Researcher: Which surface does this minibinder cover on its target, a TonB C-terminal domain-containing protein from an unclassified Flavobacterium?

The target sequence is: MKNLLLSLSLLLSLTALSQEKGIETEIANASFQTVPETDNTIYNTPELRPEFPGGITAFLQFVSTRFVTPATTEAINGNLLVTFVIEKDGTLTDIKVLRDLGFGTGQEAVRVLQQSPKWKAGIQNGRPVRTRFSLPIRIVTTPDTPAETGK

The starting binder is: MSEEEYKELFMNVNGLPESAKKMTIEQLREAIRVAKKGAGDPLYEMAKAIVEVILEKKEEAQQ

This is the structural model for those sequences.
């Protein structure tokens, strides 16, 4: 997965000519591809927003049902903030944690988002486009251990 | 900023973190007041949560 094979051959054909010299081996494979001019712009507000299967409510439910809240010695009460890109094929990429609450909560959000089904991509000028999405996750926990059960 | 301008920001929830970083604390508090008028709308609730995060960060930086 972290090998040069997959990601390099797909991305390199767009910017191949001089900037990414360490990818020359993967470009040889790409030389048989005609790559059309591609709009790689990441839109914030495309004409039609990307949509999770079942809509935004289903997406929030998908996250809430899969997110495993950590067992911690301290209460957590805050908003975890994550952004990601919904690609033209509906897959999620570039998942970034903008506000982490610690205790592995940022990593857990990434794990859950990586399980996402494909979305319906955003549409601009009748064509699918890459779209940024911002997701706040409210986390409220009660410590399991230090409260020491009634004492 | 007018109430309509805040509503436009909430419709652009995906770019809102970057926009909110450029706002003053007073503007962020007003944005939250405007967002409360759309209670029950998932996008307004998300926008409110994002603005609250940025407001908290700005208030901490003023300490």
């Amino acid at each position: 997965m972290k090998n040069l094979l997959l990601s390099l051959s797909l991305l390199l054909s767009l910017t191949a000519l001089s900037q990414e010299k360490g990818i020359e081996t993967e470009i040889a494979n790409a030389s048989f591809q005609t790559v059309p001019e591609t709009d790689n712009t990441i839109y914030n507000t495309p004409e039609l927003r990307p949509e999770f299967p079942g809509g935004i409510t289903a997406f929030l439910q998908f996250v809430s049902t899969r997110f495993v809240t950590p067992a911690t010695t301290e209460a957590i009460n805050g908003n975890l903030l994550v952004t990601f890109v919904i690609e033209k094929d509906g897959t999620l990429t570039d998942i970034k944690v903008l506000r982490d609450l610690g205790f592995g909560t940022g990593q857990e959000a990434v794990r859950v988002l990586q399980q996402s089904p494909k979305w319906k991509a955003g549409i601009q000028n009748g064509r699918p486009v890459r779209t940024r999405f911002s997701l706040p996750i409210r986390i409220v926990t009660t410590p399991d251990t230090p409260a020491e059960t009634g004492k | 900023m007018s109430e309509e301008e805040y509503k436009e920001l909430f419709m652009n929830v995906n770019g809102l973190p970057e926009s909110a970083k450029k706002m003053t604390i007073e503007q962020l508090r007003e944005a939250i007041r405007v967002a409360k008028k759309g209670a029950g709308d998932p996008l307004y609730e998300m926008a409110k949560a994002i603005v609250e995060v940025i407001l908290e960060k700005k208030e901490e930086a003023q300490q």

Modeller: It covers a patch of strands carrying target N79, L81, L98, R99 and R132 through P136, plus nearby loops. The binder's second helix meets it through N14 and P17, and its fourth through M46, A49, I50, V53 and E56. All structures and binding outcomes here are computed, not measured.

Researcher: Binder N14 hydrogen-bonds to the backbone of target R132 and S134, and binder I50 rests on target L81 and P136. Would N14V+I50Y bind any differently from the starting design?

Modeller: Yes, more weakly, by prediction, and no reliable pose emerges. Valine lacks the amide that pairs with the target backbone, and tyrosine may crowd a spot that fits isoleucine. Either could be responsible.

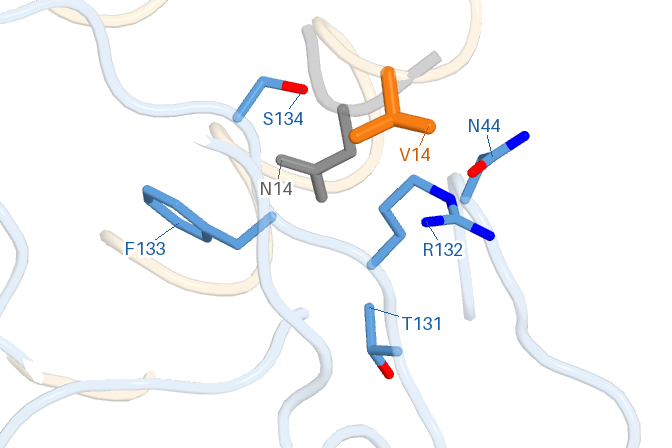
Binder change N14V overlaid on the earlier pose near target R132, F133 and S134, with the old side chain gray, the new one orange and target residues blue. In every panel, a dashed line is a polar contact in that particular model; a bond that most other predictions lack is treated as absent in the text.

Researcher: Binder P17 lies against target L98 and S134. What does P17K do to the strength of the complex?

Modeller: It is predicted to weaken it, leaving the binder's placement uncertain. A long, charged lysine probably fits poorly where a compact ring meets a leucine.

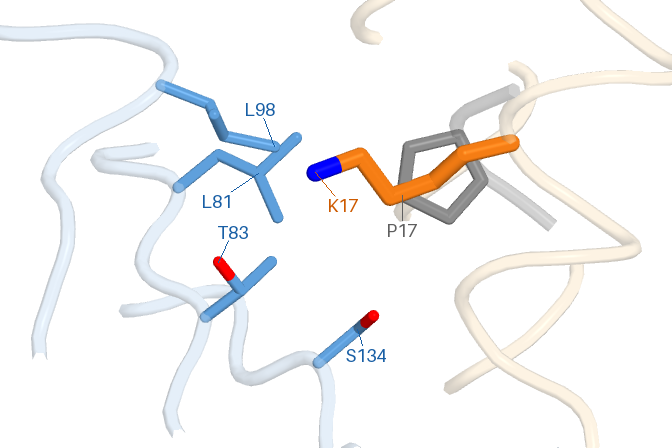
Binder change P17K overlaid on the earlier pose near target L81, L98 and S134.

Researcher: K57, in the binder's fourth helix, only grazes target L98. Is K57M worth synthesizing for tighter binding?

Modeller: Likely so, as predicted binding improves. The methionine lies along target R99, and binder E60 gains a salt bridge to that arginine. Replacing a positive charge with a greasy chain plausibly makes R99 easier to approach. This becomes the working design.

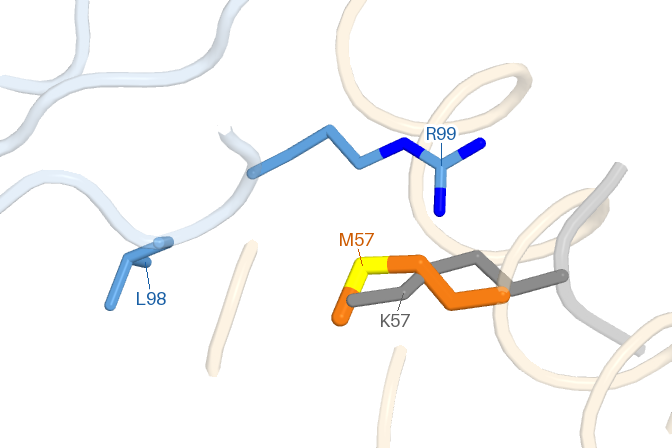
Binder change K57M beside target L98 and R99.

Researcher: M11, in the binder's first helix, brushes target R49, and N12, in the following loop, rests on target T45. Would I regret ordering M11A+N12D?

Modeller: Not really; predicted binding is about the same. The alanine just reaches target T45, and the aspartate finds no lasting partner, so these edge contacts seem to matter little here. Neither change is kept.

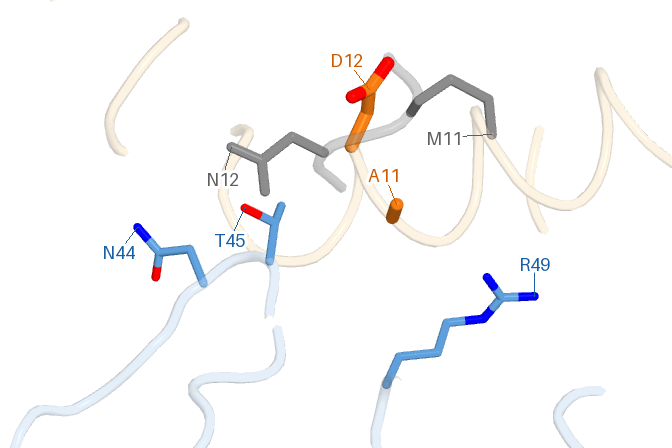
Binder changes M11A+N12D near target N44, T45 and R49.

Researcher: Binder N12 contacts target T45, and binder P17 now touches target L81, L98 and S134. Would N12A+P17S bind differently from the working design?

Modeller: Yes, more weakly in the model. The pose moves, and neither new residue holds a contact. Binder N14 also loses its packing on target R132 and its backbone hydrogen bond to target S134. Trimming both of its flanks may loosen it, but this mutant cannot separate the changes.

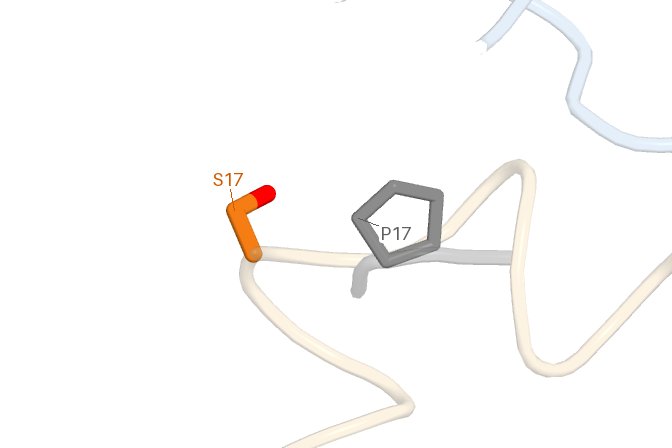
Binder change P17S, with the old binder overlaid on the new pose and no target residue near enough to draw.

Researcher: In the binder's fourth helix, E52 skims target N79, and E56 now only skims target R99. What does E52D+E56P do to the complex?

Modeller: It weakens it greatly, the prediction says, and no credible pose remains. Proline disrupts a helix's backbone hydrogen bonds, and aspartate favors helices less than glutamate. I suspect damage to the helix more than the loss of two faint contacts.

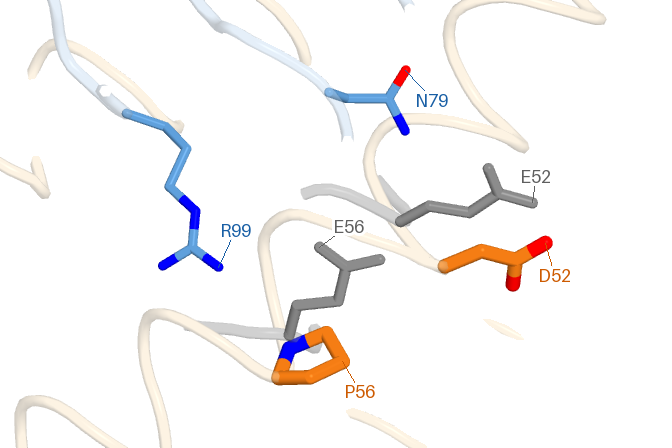
Binder changes E52D+E56P overlaid on the earlier pose near target N79 and R99.

Researcher: Is N12D alone worth making, with binder N12 resting on target T45?

Modeller: Probably not; computed binding looks unchanged. This time the aspartate hydrogen-bonds to target T45, but an exposed bond may gain little over bonding to water. The working design keeps its asparagine.

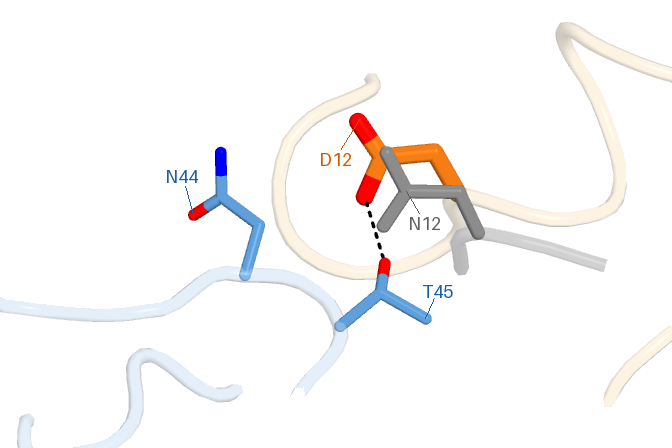
Binder change N12D beside target N44 and T45.

Researcher: And P17S alone, replacing the binder's proline against target L81, L98 and S134? Would I regret that order?

Modeller: Not really, as expected binding hardly moves. The serine hydrogen-bonds to target S134. Binder N14 loses its contacts with target R132 and its backbone bond to S134 but picks up target P50 and T131, while binder E18 meets target R132. These trades seem to cancel, which points to N12A, or the combination, in the earlier pair. Proline stays.

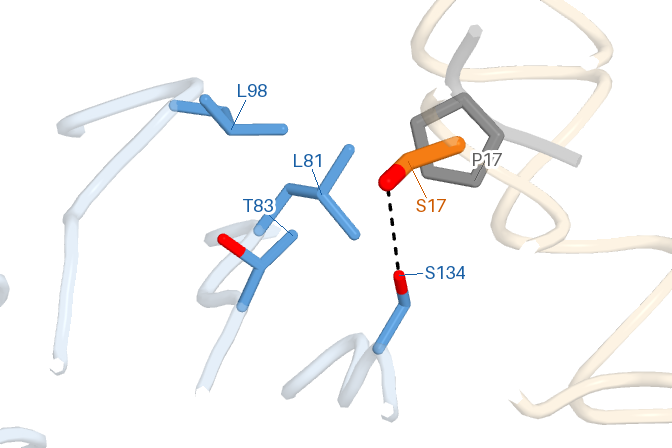
Binder change P17S near target L81, L98 and S134.

Researcher: Would P17F, at that same spot on target L81, L98 and S134, bind any differently?

Modeller: Yes, it is predicted to bind more weakly. The ring reaches both leucines, and binder E18 meets target N44. However, binder I50 leaves target L81, and binder N14 loses its packing on target R132 and its backbone bond to S134. With lysine also unfavorable and serine tolerated, this site appears to suit small residues.

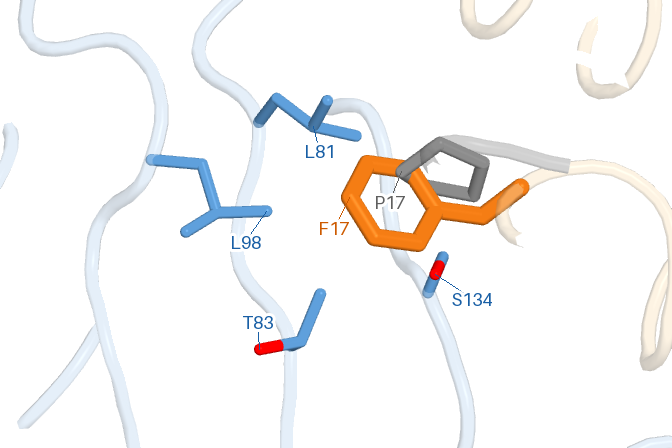
Binder change P17F near target L81, L98 and S134.

Researcher: Binder N12 touches target T45, binder L43 grazes target R49, and binder A49 sits on target P136. What does N12H+L43D+A49L do to the complex?

Modeller: It weakens it in the prediction. The histidine and leucine keep the old partners, the aspartate makes no lasting contact, and binder N14 loses its hydrogen bond to the backbone of target R132. Leucine may be too bulky against P136, though no change is isolated.

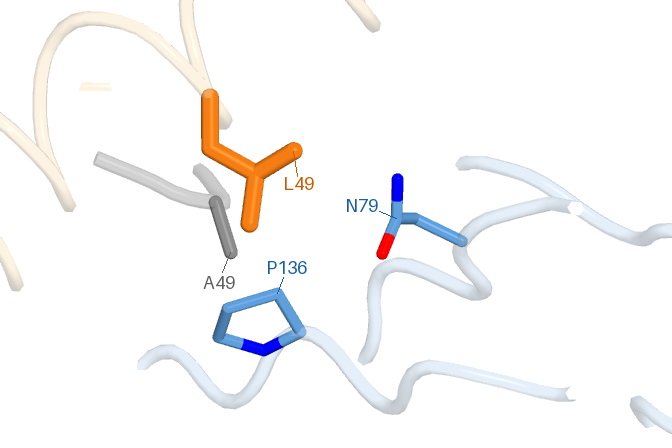
Binder change A49L near target N79 and P136.

Researcher: V34, in the binder's third helix, has no regular target contact, and I54, in the fourth, just reaches target L81. Is V34I+I54Y worth synthesizing?

Modeller: Likely yes; modelled binding is stronger. The tyrosine settles on target L81, plausibly covering more of that hydrophobic surface. The new isoleucine stays off the target but could affect the binder's own packing, so credit remains uncertain. Both join the working design.

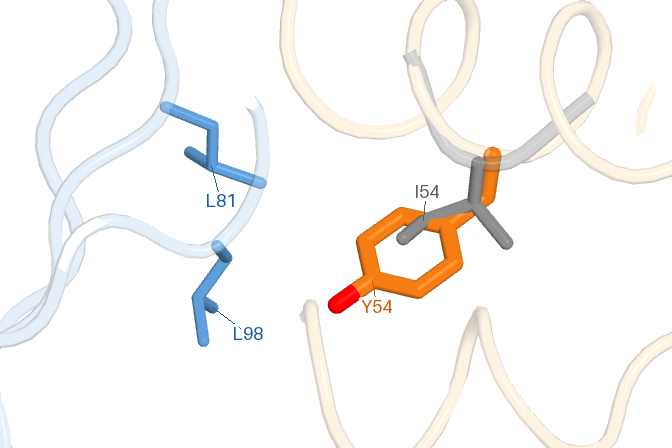
Binder change I54Y near target L81 and L98.

Researcher: Binder E18 brushes target R132, and binder V53 nestles among target N79, L81 and R99. Is E18K+V53F an order I'd regret?

Modeller: Probably, since predicted binding is much worse, with no trustworthy pose. Phenylalanine may overfill the valine's space, and lysine brings a positive charge near an arginine. Either or both could do the harm.

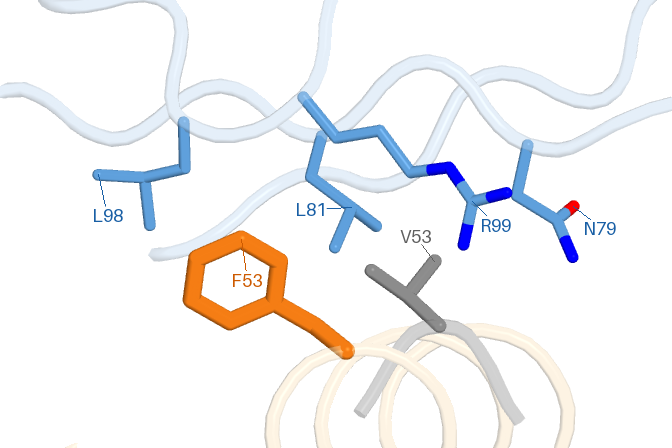
Binder change V53F near target N79, L81, L98 and R99.

Researcher: M46, in the binder's fourth helix, now rests on just target P136. Would M46R bind differently from the working design?

Modeller: Yes, more weakly, according to the model. The arginine lies on target F133 and P136 and hydrogen-bonds to the backbone of S134. But the pose shifts, taking binder P17 off target L98 and S134, and binder I50 off target L81. Those losses may outweigh the gain, and the change is not kept.

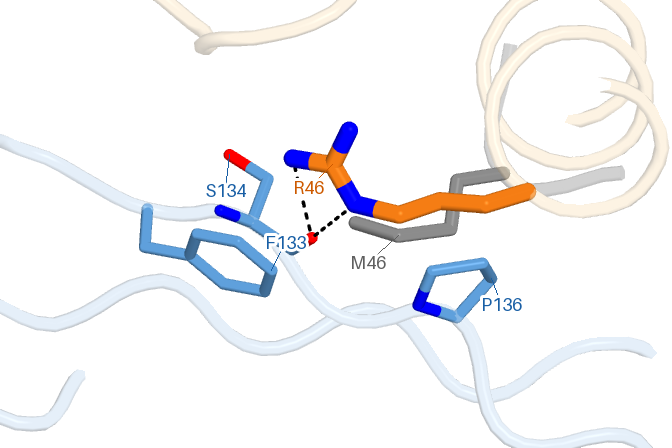
Binder change M46R near target F133, S134 and P136, with the old binder overlaid on the new pose.

Researcher: E5, in the binder's first helix, has no stable target contact, binder N12 now grazes target T45, and binder M46 rests on target P136. What does E5K+N12D+M46R do?

Modeller: It strengthens the predicted complex greatly, and all three changes enter the working design. The aspartate hydrogen-bonds to target T45, and the lysine stays off the target. The arginine again meets target F133, P136 and the S134 backbone, now without displacing the binder. Alone, M46R was unfavorable and N12D neutral in an earlier design, while E5K has no separate test. The changes may cooperate, but the contacts don't explain so large a gain.

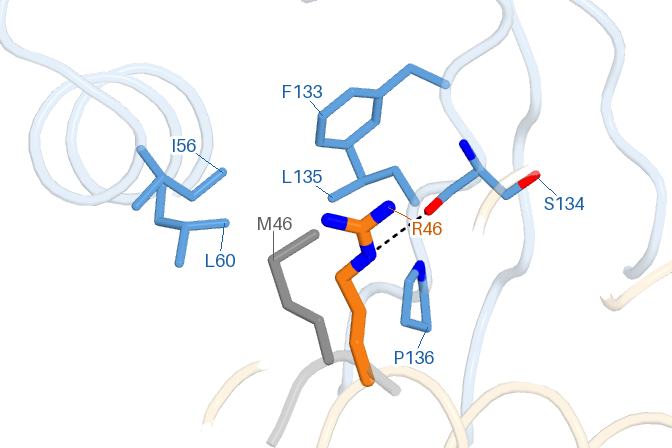
Binder change M46R near target F133, S134, L135 and P136.

Researcher: Binder E60 forms a salt bridge with target R99. Is E60D worth making for tighter binding?

Modeller: No, it probably binds far worse. The aspartate loses hold of the target, and the pose moves. The charge is the same but the chain is one carbon shorter, so reach seems to be what matters.

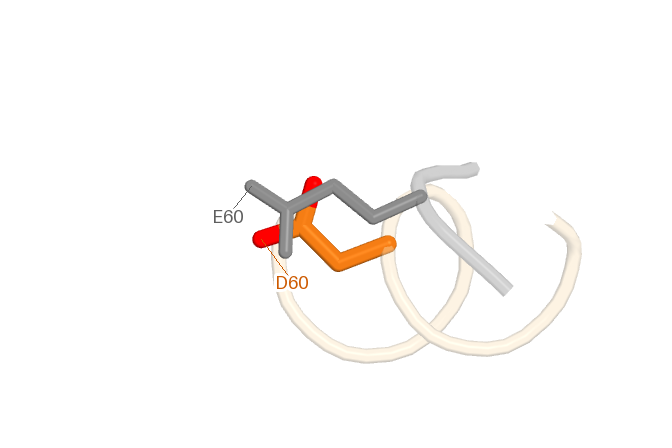
Binder change E60D, with the old binder overlaid on the new pose and no target residue near enough to draw.

Researcher: Binder M11 lightly touches target T45 and R49, and binder D12 hydrogen-bonds to T45. Would I regret ordering M11L+D12R?

Modeller: Probably; computed binding falls sharply. Neither new residue keeps a target contact. Arginine removes the acceptor for T45 and may be repelled by target R49. Since an earlier mutant tolerated alanine at binder position 11, I lean toward the charge reversal, without proof.

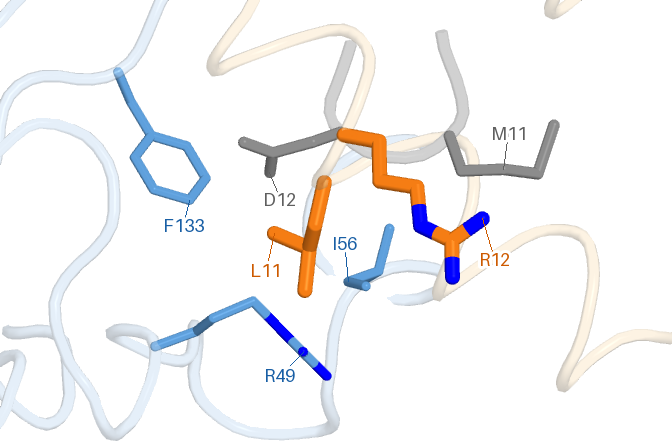
Binder changes M11L+D12R near target R49, I56 and F133, with the old binder overlaid on the new pose.

Researcher: Binder A49 sits on target P136, and binder E60 pairs with target R99. Would A49Q+E60D bind any differently?

Modeller: Yes, far more weakly by prediction, with no dependable pose. E60D alone could account for that. Glutamine may also crowd P136, but its share is unknown.

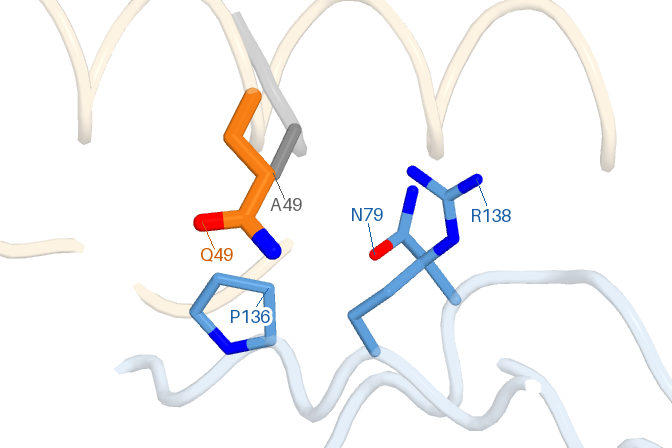
Binder change A49Q overlaid on the earlier pose near target N79, P136 and R138.

Researcher: Which design comes out best overall?

Modeller: The one carrying E5K+N12D+V34I+M46R+I54Y+K57M. It is predicted to bind far better than the start, with a confidently modelled interface.

Its sequence is: MSEEKYKELFMDVNGLPESAKKMTIEQLREAIRIAKKGAGDPLYERAKAIVEVYLEMKEEAQQ

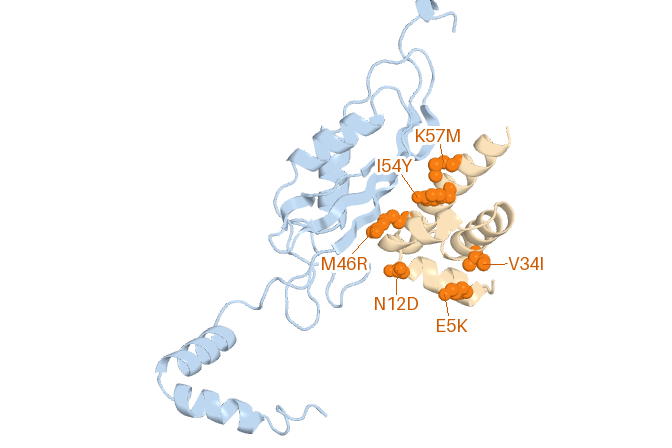
The final complex, with the target pale blue, the binder pale orange and side chains that differ from the start as orange spheres.

Researcher: So what does this target want from a binder?

Modeller: The predictions favor polar partners for its exposed backbone and closely fitted nonpolar ones for its strand face. Binder N14 supplies an amide for the backbone of target N44, R132 and S134, with a small residue at binder position 17 beside it. Binder A49, I50 and V53 cover target P136, L81 and N79, with room for Y54 on L81. Target R99 suits methionine at binder position 57 and full-length glutamate at 60. Binder R46, on target F133, S134 and P136, is favored only alongside K5 and D12, the latter bonding to target T45.

In the binder, the predictions argue against long or bulky residues at 17 and a shorter acid at 60. Less certainly, because these came with other changes, they disfavor losing the amide at 14, enlarging 49, 50 or 53, arginine at 12, and proline within the fourth helix.